The target is a thermonuclease family protein from Betaproteobacteria.

Target sequence: MQGTWPRCGVHAFALLLAWTLALSWSTAFATSLVGTVVGVSDGDTVTVLDEQHVRHVIRLAGIDAPEKGMPFGQRSKQHLSDLVFGRHVEIDGDKLDRYRRRVGIVRVNGQDANLAQVHAGLAWHYREYEREQTPQDRQTYREAEVQARQAERGLWVDAQPQAPWDWRRQRKQERR

Starting minibinder sequence: ELSKEEFLKKLKKDLEKNIEDEELRKKIYEYLEKSPNPSEDFLKLLQEDEEFRKLGKKAYDEAMRKEEEEE

Structure prediction before any mutation:
Amino acid sequence: MQGTWPRCGVHAFALLLAWTLALSWSTAFATSLVGTVVGVSDGDTVTVLDEQHVRHVIRLAGIDAPEKGMPFGQRSKQHLSDLVFGRHVEIDGDKLDRYRRRVGIVRVNGQDANLAQVHAGLAWHYREYEREQTPQDRQTYREAEVQARQAERGLWVDAQPQAPWDWRRQRKQERR
Amino acid sequence: ELSKEEFLKKLKKDLEKNIEDEELRKKIYEYLEKSPNPSEDFLKLLQEDEEFRKLGKKAYDEAMRKEEEEE
Repeated sequence: MQGTWPRCGVHAFALLLAWTLALSWSTAFATSLVGTVVGVSDGDTVTVLDEQHVRHVIRLAGIDAPEKGMPFGQRSKQHLSDLVFGRHVEIDGDKLDRYRRRVGIVRVNGQDANLAQVHAGLAWHYREYEREQTPQDRQTYREAEVQARQAERGLWVDAQPQAPWDWRRQRKQERR
Repeated sequence: ELSKEEFLKKLKKDLEKNIEDEELRKKIYEYLEKSPNPSEDFLKLLQEDEEFRKLGKKAYDEAMRKEEEEE
């Protein structure tokens, strides 16, 4: 079953890469992945095409970006796109989530784009992922969020921005 | 594996389907038509040519916006 959670919108640019359709579906699971970002779906999800022209949907580890209908959703997406679109990246992480997305840190010339999103105030440090992070990464991401809050960057211009997990919980309750 | 001619034919169809901006479609097509092996050169162009990267980003954003409007 193709997953419609939470994204289904990367196929249009993939059609511009039409020749890769014959090469998709390789199941190579390396401990790190190298490739080119060919799509940015939102502020915490990208599509990478590896050297064998296999597509990988990457969920940025340790962060949670505002949803499409939330304040700063488009700004968060745009910021990530400015950082990584069309760039050569290394993905640090090899685990899949329940939607078959690779969960990892996106690095451009060694720079952590996940952390950059938090530092800019365009994503939260994702608390439920902390047990998968090294102690150093946990602390670094927490500090980046604190700095973004103190500088009132992005999301933090609002005294009480609603977090994506609370927003998703409210929507689930409203559906009954 | 697709020949260059087959790749470009498919690319032209995909661009017309997903991209309303005629000038954007033309510029992308011209870049890949000049390439000796566009299927292999696409990623290299995206990484190394700033102007092509800008065209690709714009095309991706337009395609995503169009898909959202159809929902």

All structures and mutation effects described here are computed predictions, with nothing measured in the laboratory.

## Positions 39 and 60

What happens when the binder takes S39→I and Y60→W together? The variant ranks better and becomes the baseline. In helix 3, I39 rests against target H53, which serine only grazed. In helix 4, W60 trades contact with target F13 and F85 for V38, while keeping G39, V40 and the hydrogen bond to the V40 backbone. Like tyrosine, tryptophan combines an aromatic face with a hydrogen-bond donor. The binder also shifts, and its E40 gains a hydrogen bond to target H53, so neither mutation can be credited alone.

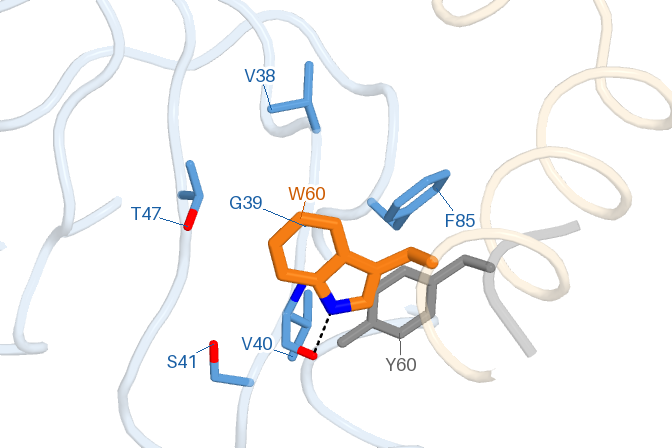
Y60→W beside target V38, G39, V40 and F85, with the old side chain gray, the new one orange and target residues blue. In every panel, a dashed line is a polar contact in that particular model; only those that persist from model to model count as bonds in the text.

## Position 46

How does L46→N fare in helix 3? It ranks far worse. The leucine only brushes target V38, F85 and G86, yet with asparagine the binder cannot be reliably placed. A polar amide may suit this hydrophobic patch poorly, or may unsettle the binder's own helix.

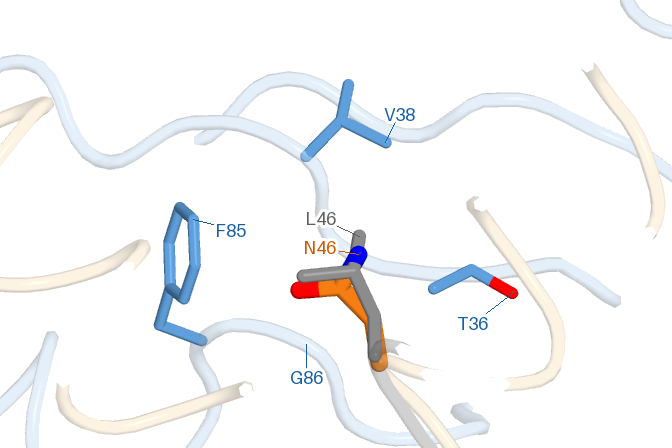
L46→N overlaid near target T36, V38, F85 and G86.

## Position 53

Does exchanging one positive residue for another, R53→K, matter? Predicted binding is greatly reduced. Lysine keeps the contact with target G86, adds F85 and remains near the positive R87. Elsewhere, binder L46 gains contact with target F85, but the hydrogen bonds from binder E40 to target H53 and from the binder's Q47 backbone to target G86 disappear. Those losses may outweigh the added packing.

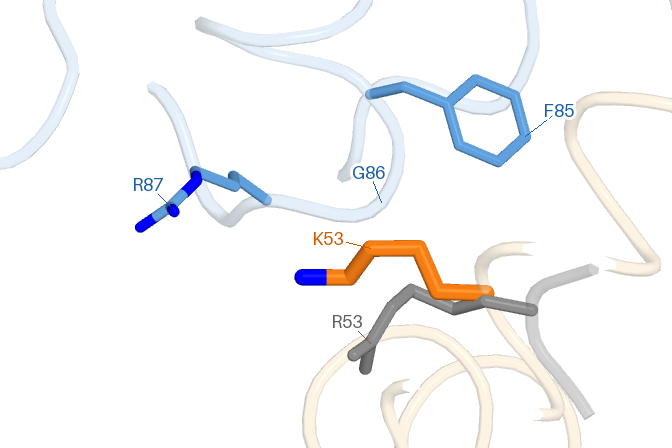
R53→K beside target F85, G86 and R87.

## Positions 47 and 57

What should we expect from Q47→I with K57→R? The predicted effect is negative. Isoleucine still touches target T36 but cannot hydrogen-bond to it through its side chain, and the backbone bond to target G86 also goes. R57 retains the salt bridge to target D82 and adds a hydrogen bond to S81. The losses at binder position 47 seem the likelier cause, although the mutations are not separated.

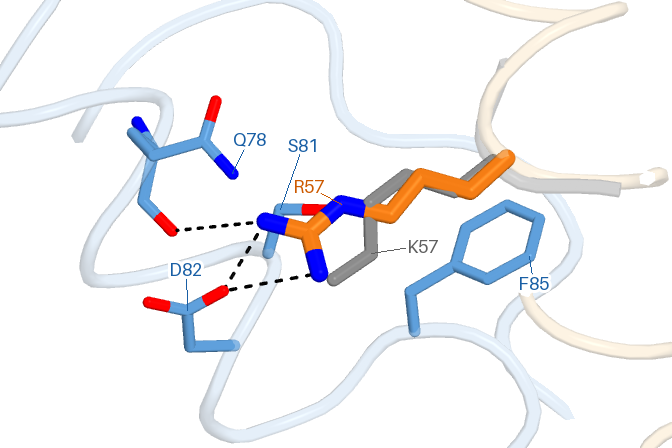
K57→R among target Q78, S81, D82 and F85.

## Positions 41 and 43

Suppose helix 3 carries D41→A and L43→R: what follows? This variant ranks far worse. Binder position 41 has no lasting target contact either way. R43 preserves leucine's contacts with target T36 and L49, reaches E51 and hydrogen-bonds to T36. These gains do not explain the result, though placing a charge against hydrophobic L49 could be costly.

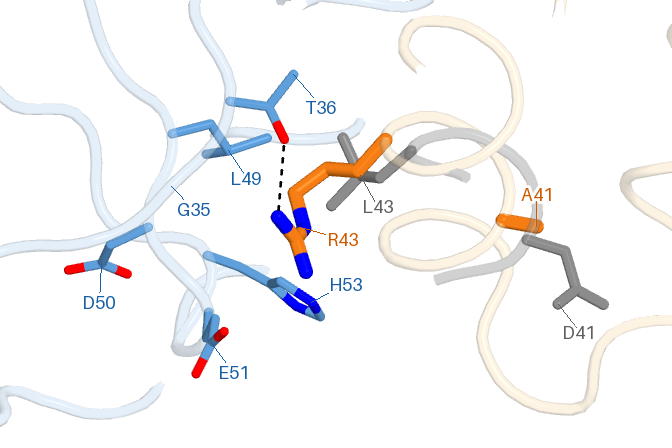
L43→R and D41→A, with target T36, L49, E51 and H53.

## Positions 41, 43 and 46

And if the mutations are D41→E, L43→K and L46→V? Predicted binding is sharply reduced, and no dependable model of the complex emerges. In the baseline, binder D41 makes no steady contact, L43 lies against target T36 and L49, and binder L46 skims the surface. Replacing both leucines plausibly removes hydrophobic support for helix 3.

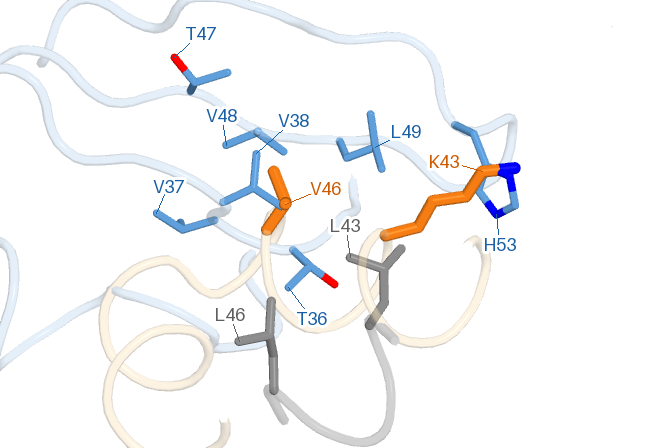
L43→K and L46→V overlaid near target T36, V38, L49 and H53.

## Position 39

What does I39→M do on its own? It ranks worse. Both side chains lie against target H53, so the contacts offer no clear explanation. Perhaps the more flexible methionine gives up more freedom to make the same contact.

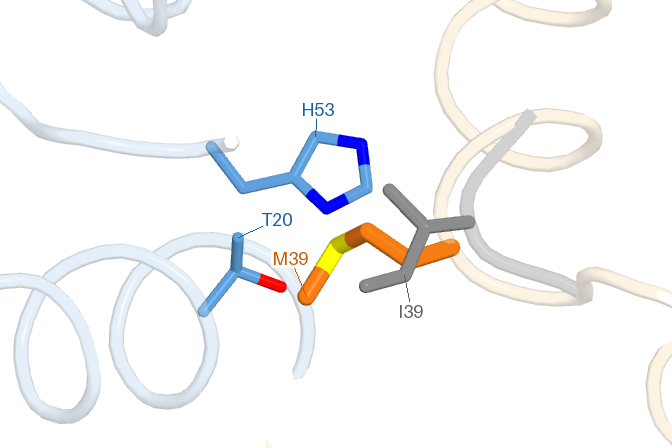
I39→M with target T20 and H53.

## Positions 31 and 64

How about Y31→A in helix 2 with M64→F in helix 4? Predicted binding is reduced. Neither residue at binder position 31 holds a target contact. F64 settles against target S41, where methionine only grazed S41 and K68, and the binder moves. The rigid ring may fit this polar area poorly, or losing tyrosine may disturb the binder's fold.

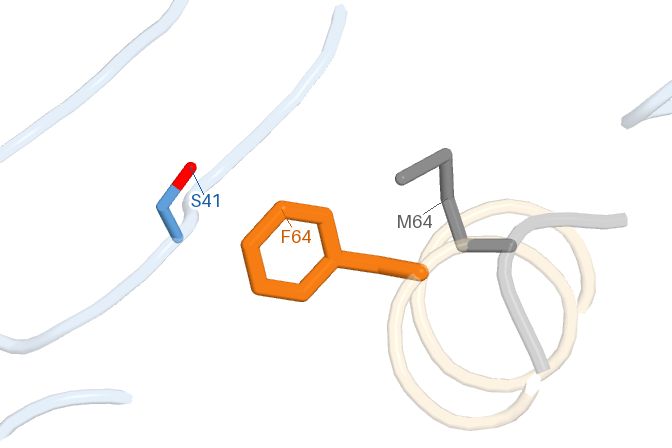
M64→F beside target S41.

## Positions 47 and 53

Where do the shorter side chains of Q47→N and R53→V take us? The predicted effect is strongly negative, and the binder's placement becomes uncertain. In the baseline, Q47 hydrogen-bonds to target T36 and G86, and binder R53 leans on G86. The replacements may lack the reach, and both are generally less favorable in helices.

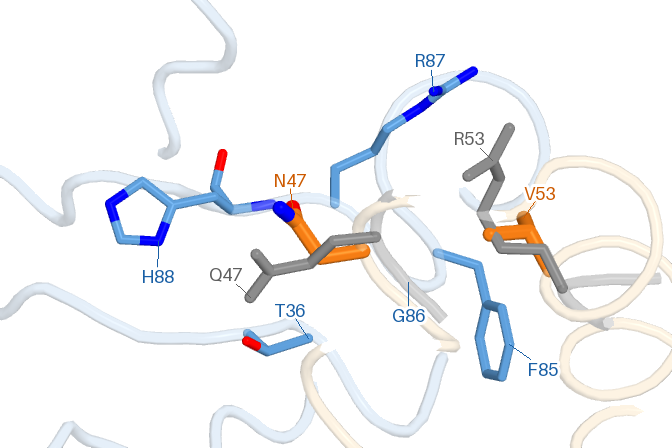
Q47→N and R53→V overlaid near target T36, F85, G86 and R87.

## Positions 43, 49 and 61

What comes of combining L43→I, D49→P and D61→E? The variant ranks far worse, with no trustworthy arrangement to inspect. Beforehand, binder L43 meets target T36 and L49, binder loop residue D49 brushes target W5, and binder D61 forms a salt bridge with target K77. Altered branching, a stiffer loop or a longer acid could each be responsible.

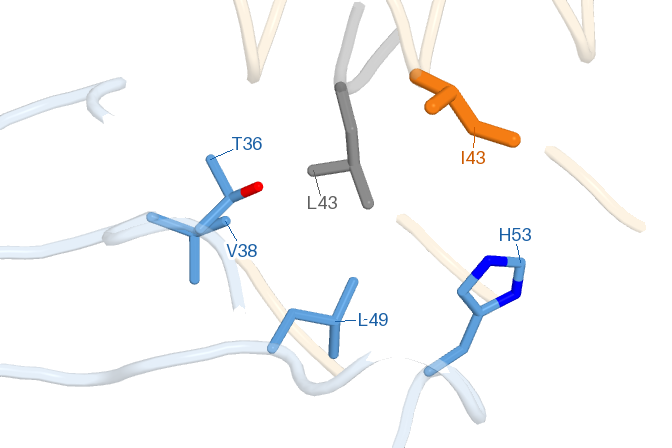
L43→I overlaid near target T36, V38, L49 and H53.

## Positions 27, 40 and 43

Which way do K27→D, E40→N and L43→K move the prediction? Predicted binding is much reduced. Binder position 27 has no steady contact before or after, and N40 loses glutamate's hydrogen bond to target H53. As the binder shifts, K43 keeps target T36 and L49 and hydrogen-bonds to H53 and the D50 backbone. Again, new polar bonds at binder position 43 accompany a decline, suggesting that leucine's hydrophobic fit matters more.

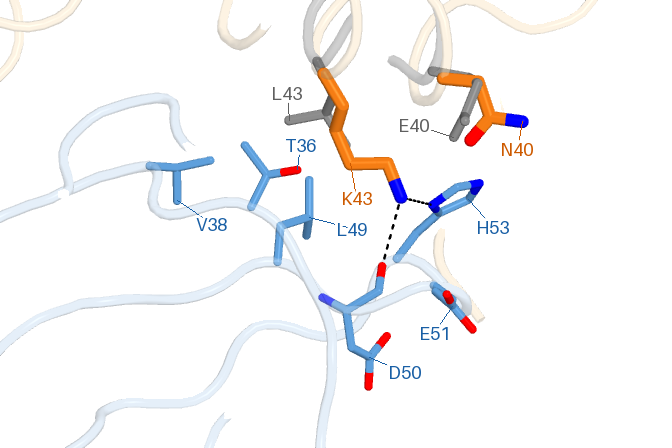
L43→K and E40→N with target T36, L49, D50 and H53.

## Position 56

What if G56→M adds a side chain to helix 4? Predicted binding is improved, and M56 joins the baseline. Glycine scarcely reaches target F85, whereas methionine nestles against F85 and L17. The binder repositions, bringing its A63 onto target F13 and its M64 onto target S41. It gives up the I39 and E40 contacts with target H53 and the Q47 backbone bond to target G86. Added hydrophobic contact, and perhaps a steadier helix, apparently outweigh those losses.

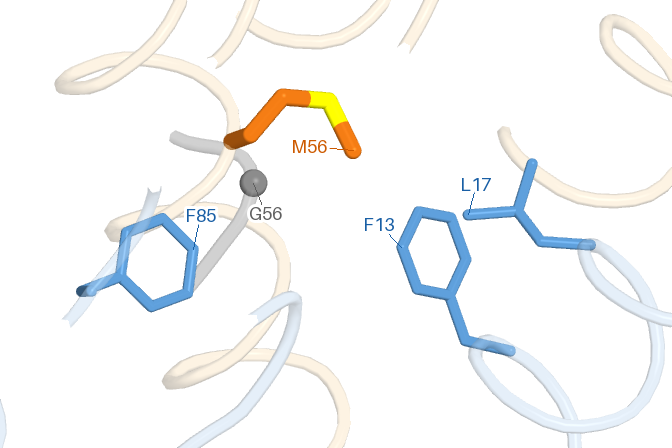
G56→M with target F13, L17 and F85.

## Positions 11, 64 and 71

How do L11→A, M64→Q and E71→Q compare with that baseline? The variant ranks better, and all three mutations are carried forward. Q64 loses methionine's contact with target H11 but stays against S41, hydrogen-bonding to its backbone and to target K77. Binder position 11 swaps a faint touch on target L17 for one on L15, and position 71 stops brushing target C8. Binder D14 gains target L15, while binder F7 leaves target T20. An amide meeting polar partners makes Q64 a plausible contributor, though its effect is not isolated.

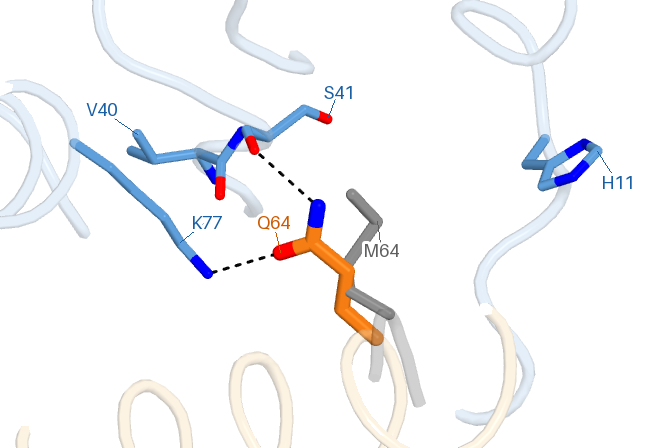
M64→Q among target H11, V40, S41 and K77.

## Positions 57, 60 and 64

What is the effect of K57→E, W60→F and Q64→M? The combination ranks worse. E57 hydrogen-bonds to target Q78 and S81, but replaces the salt bridge to D82 with a like-charge pairing. F60, with no side-chain donor, loses the bond to the target's V40 backbone, along with contacts to F13, L16 and F85. M64 forfeits glutamine's hydrogen bonds. The binder also shifts, losing its D14 contact with target L15 and its E67 contact with target H11. Any of these losses could contribute.

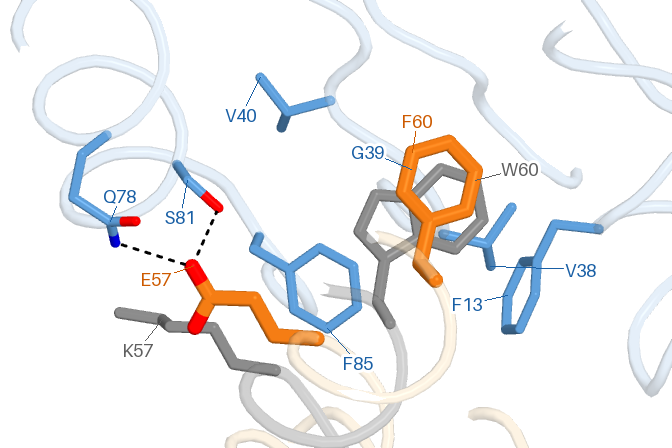
W60→F and K57→E with target G39, V40, Q78, S81 and F85.

## Arginine at 57, with 60 and 64

What if K57→R accompanies W60→F and Q64→M instead? Against the baseline, the predicted effect is strongly negative. R57 keeps the salt bridge to target D82 and adds hydrogen bonds to S81 and the Q78 backbone. However, binder positions 60 and 64 again lose their hydrogen bonds, and F60 loses target L16 and F85. The binder moves, picking up contacts with target L17 and L21. Keeping the positive charge does not rescue this combination, and the contacts do not explain why the drop is larger than with glutamate.

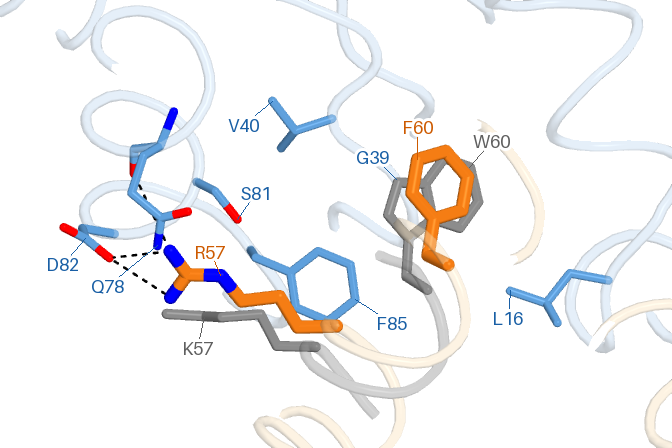
W60→F and K57→R with target G39, V40, S81, D82 and F85.

## What the target favors

The best design carries S39→I, Y60→W, G56→M, L11→A, M64→Q and E71→Q. It ranks far better than the start, and its interface is predicted with confidence.

Final sequence: ELSKEEFLKKAKKDLEKNIEDEELRKKIYEYLEKSPNPIEDFLKLLQEDEEFRKLMKKAWDEAQRKEEEEQ

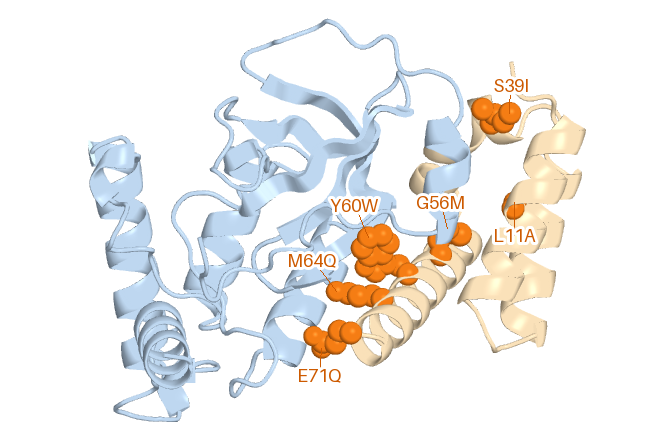
The whole final complex, with the target pale blue, the binder pale orange and side chains that differ from the start as orange spheres.

The predictions favor hydrophobic packing bordered by matched polar groups, mainly along binder helices 3 and 4. On helix 4, they favor methionine at 56 against target F85, the only gain isolated to one mutation. They also point to a large aromatic donor at 60 for the target's V40 backbone, and glutamine at 64 for target S41 and K77. Arginine is preferred to lysine at binder position 53. Binder K57, D61 and E68 pair with target D82, K77 and K68, respectively, although their separate value is untested.

On helix 3, the predictions favor isoleucine over methionine at 39, leucines at 43 and 46, and a glutamine at 47 that reaches target T36. They argue against asparagine at 46 and, on the evidence of combined mutations, against a positive charge at 43 or giving up the hydrogen bonds at 47, 60 and 64. Even conservative swaps can be costly here, and extra contacts alone do not ensure improved predicted binding.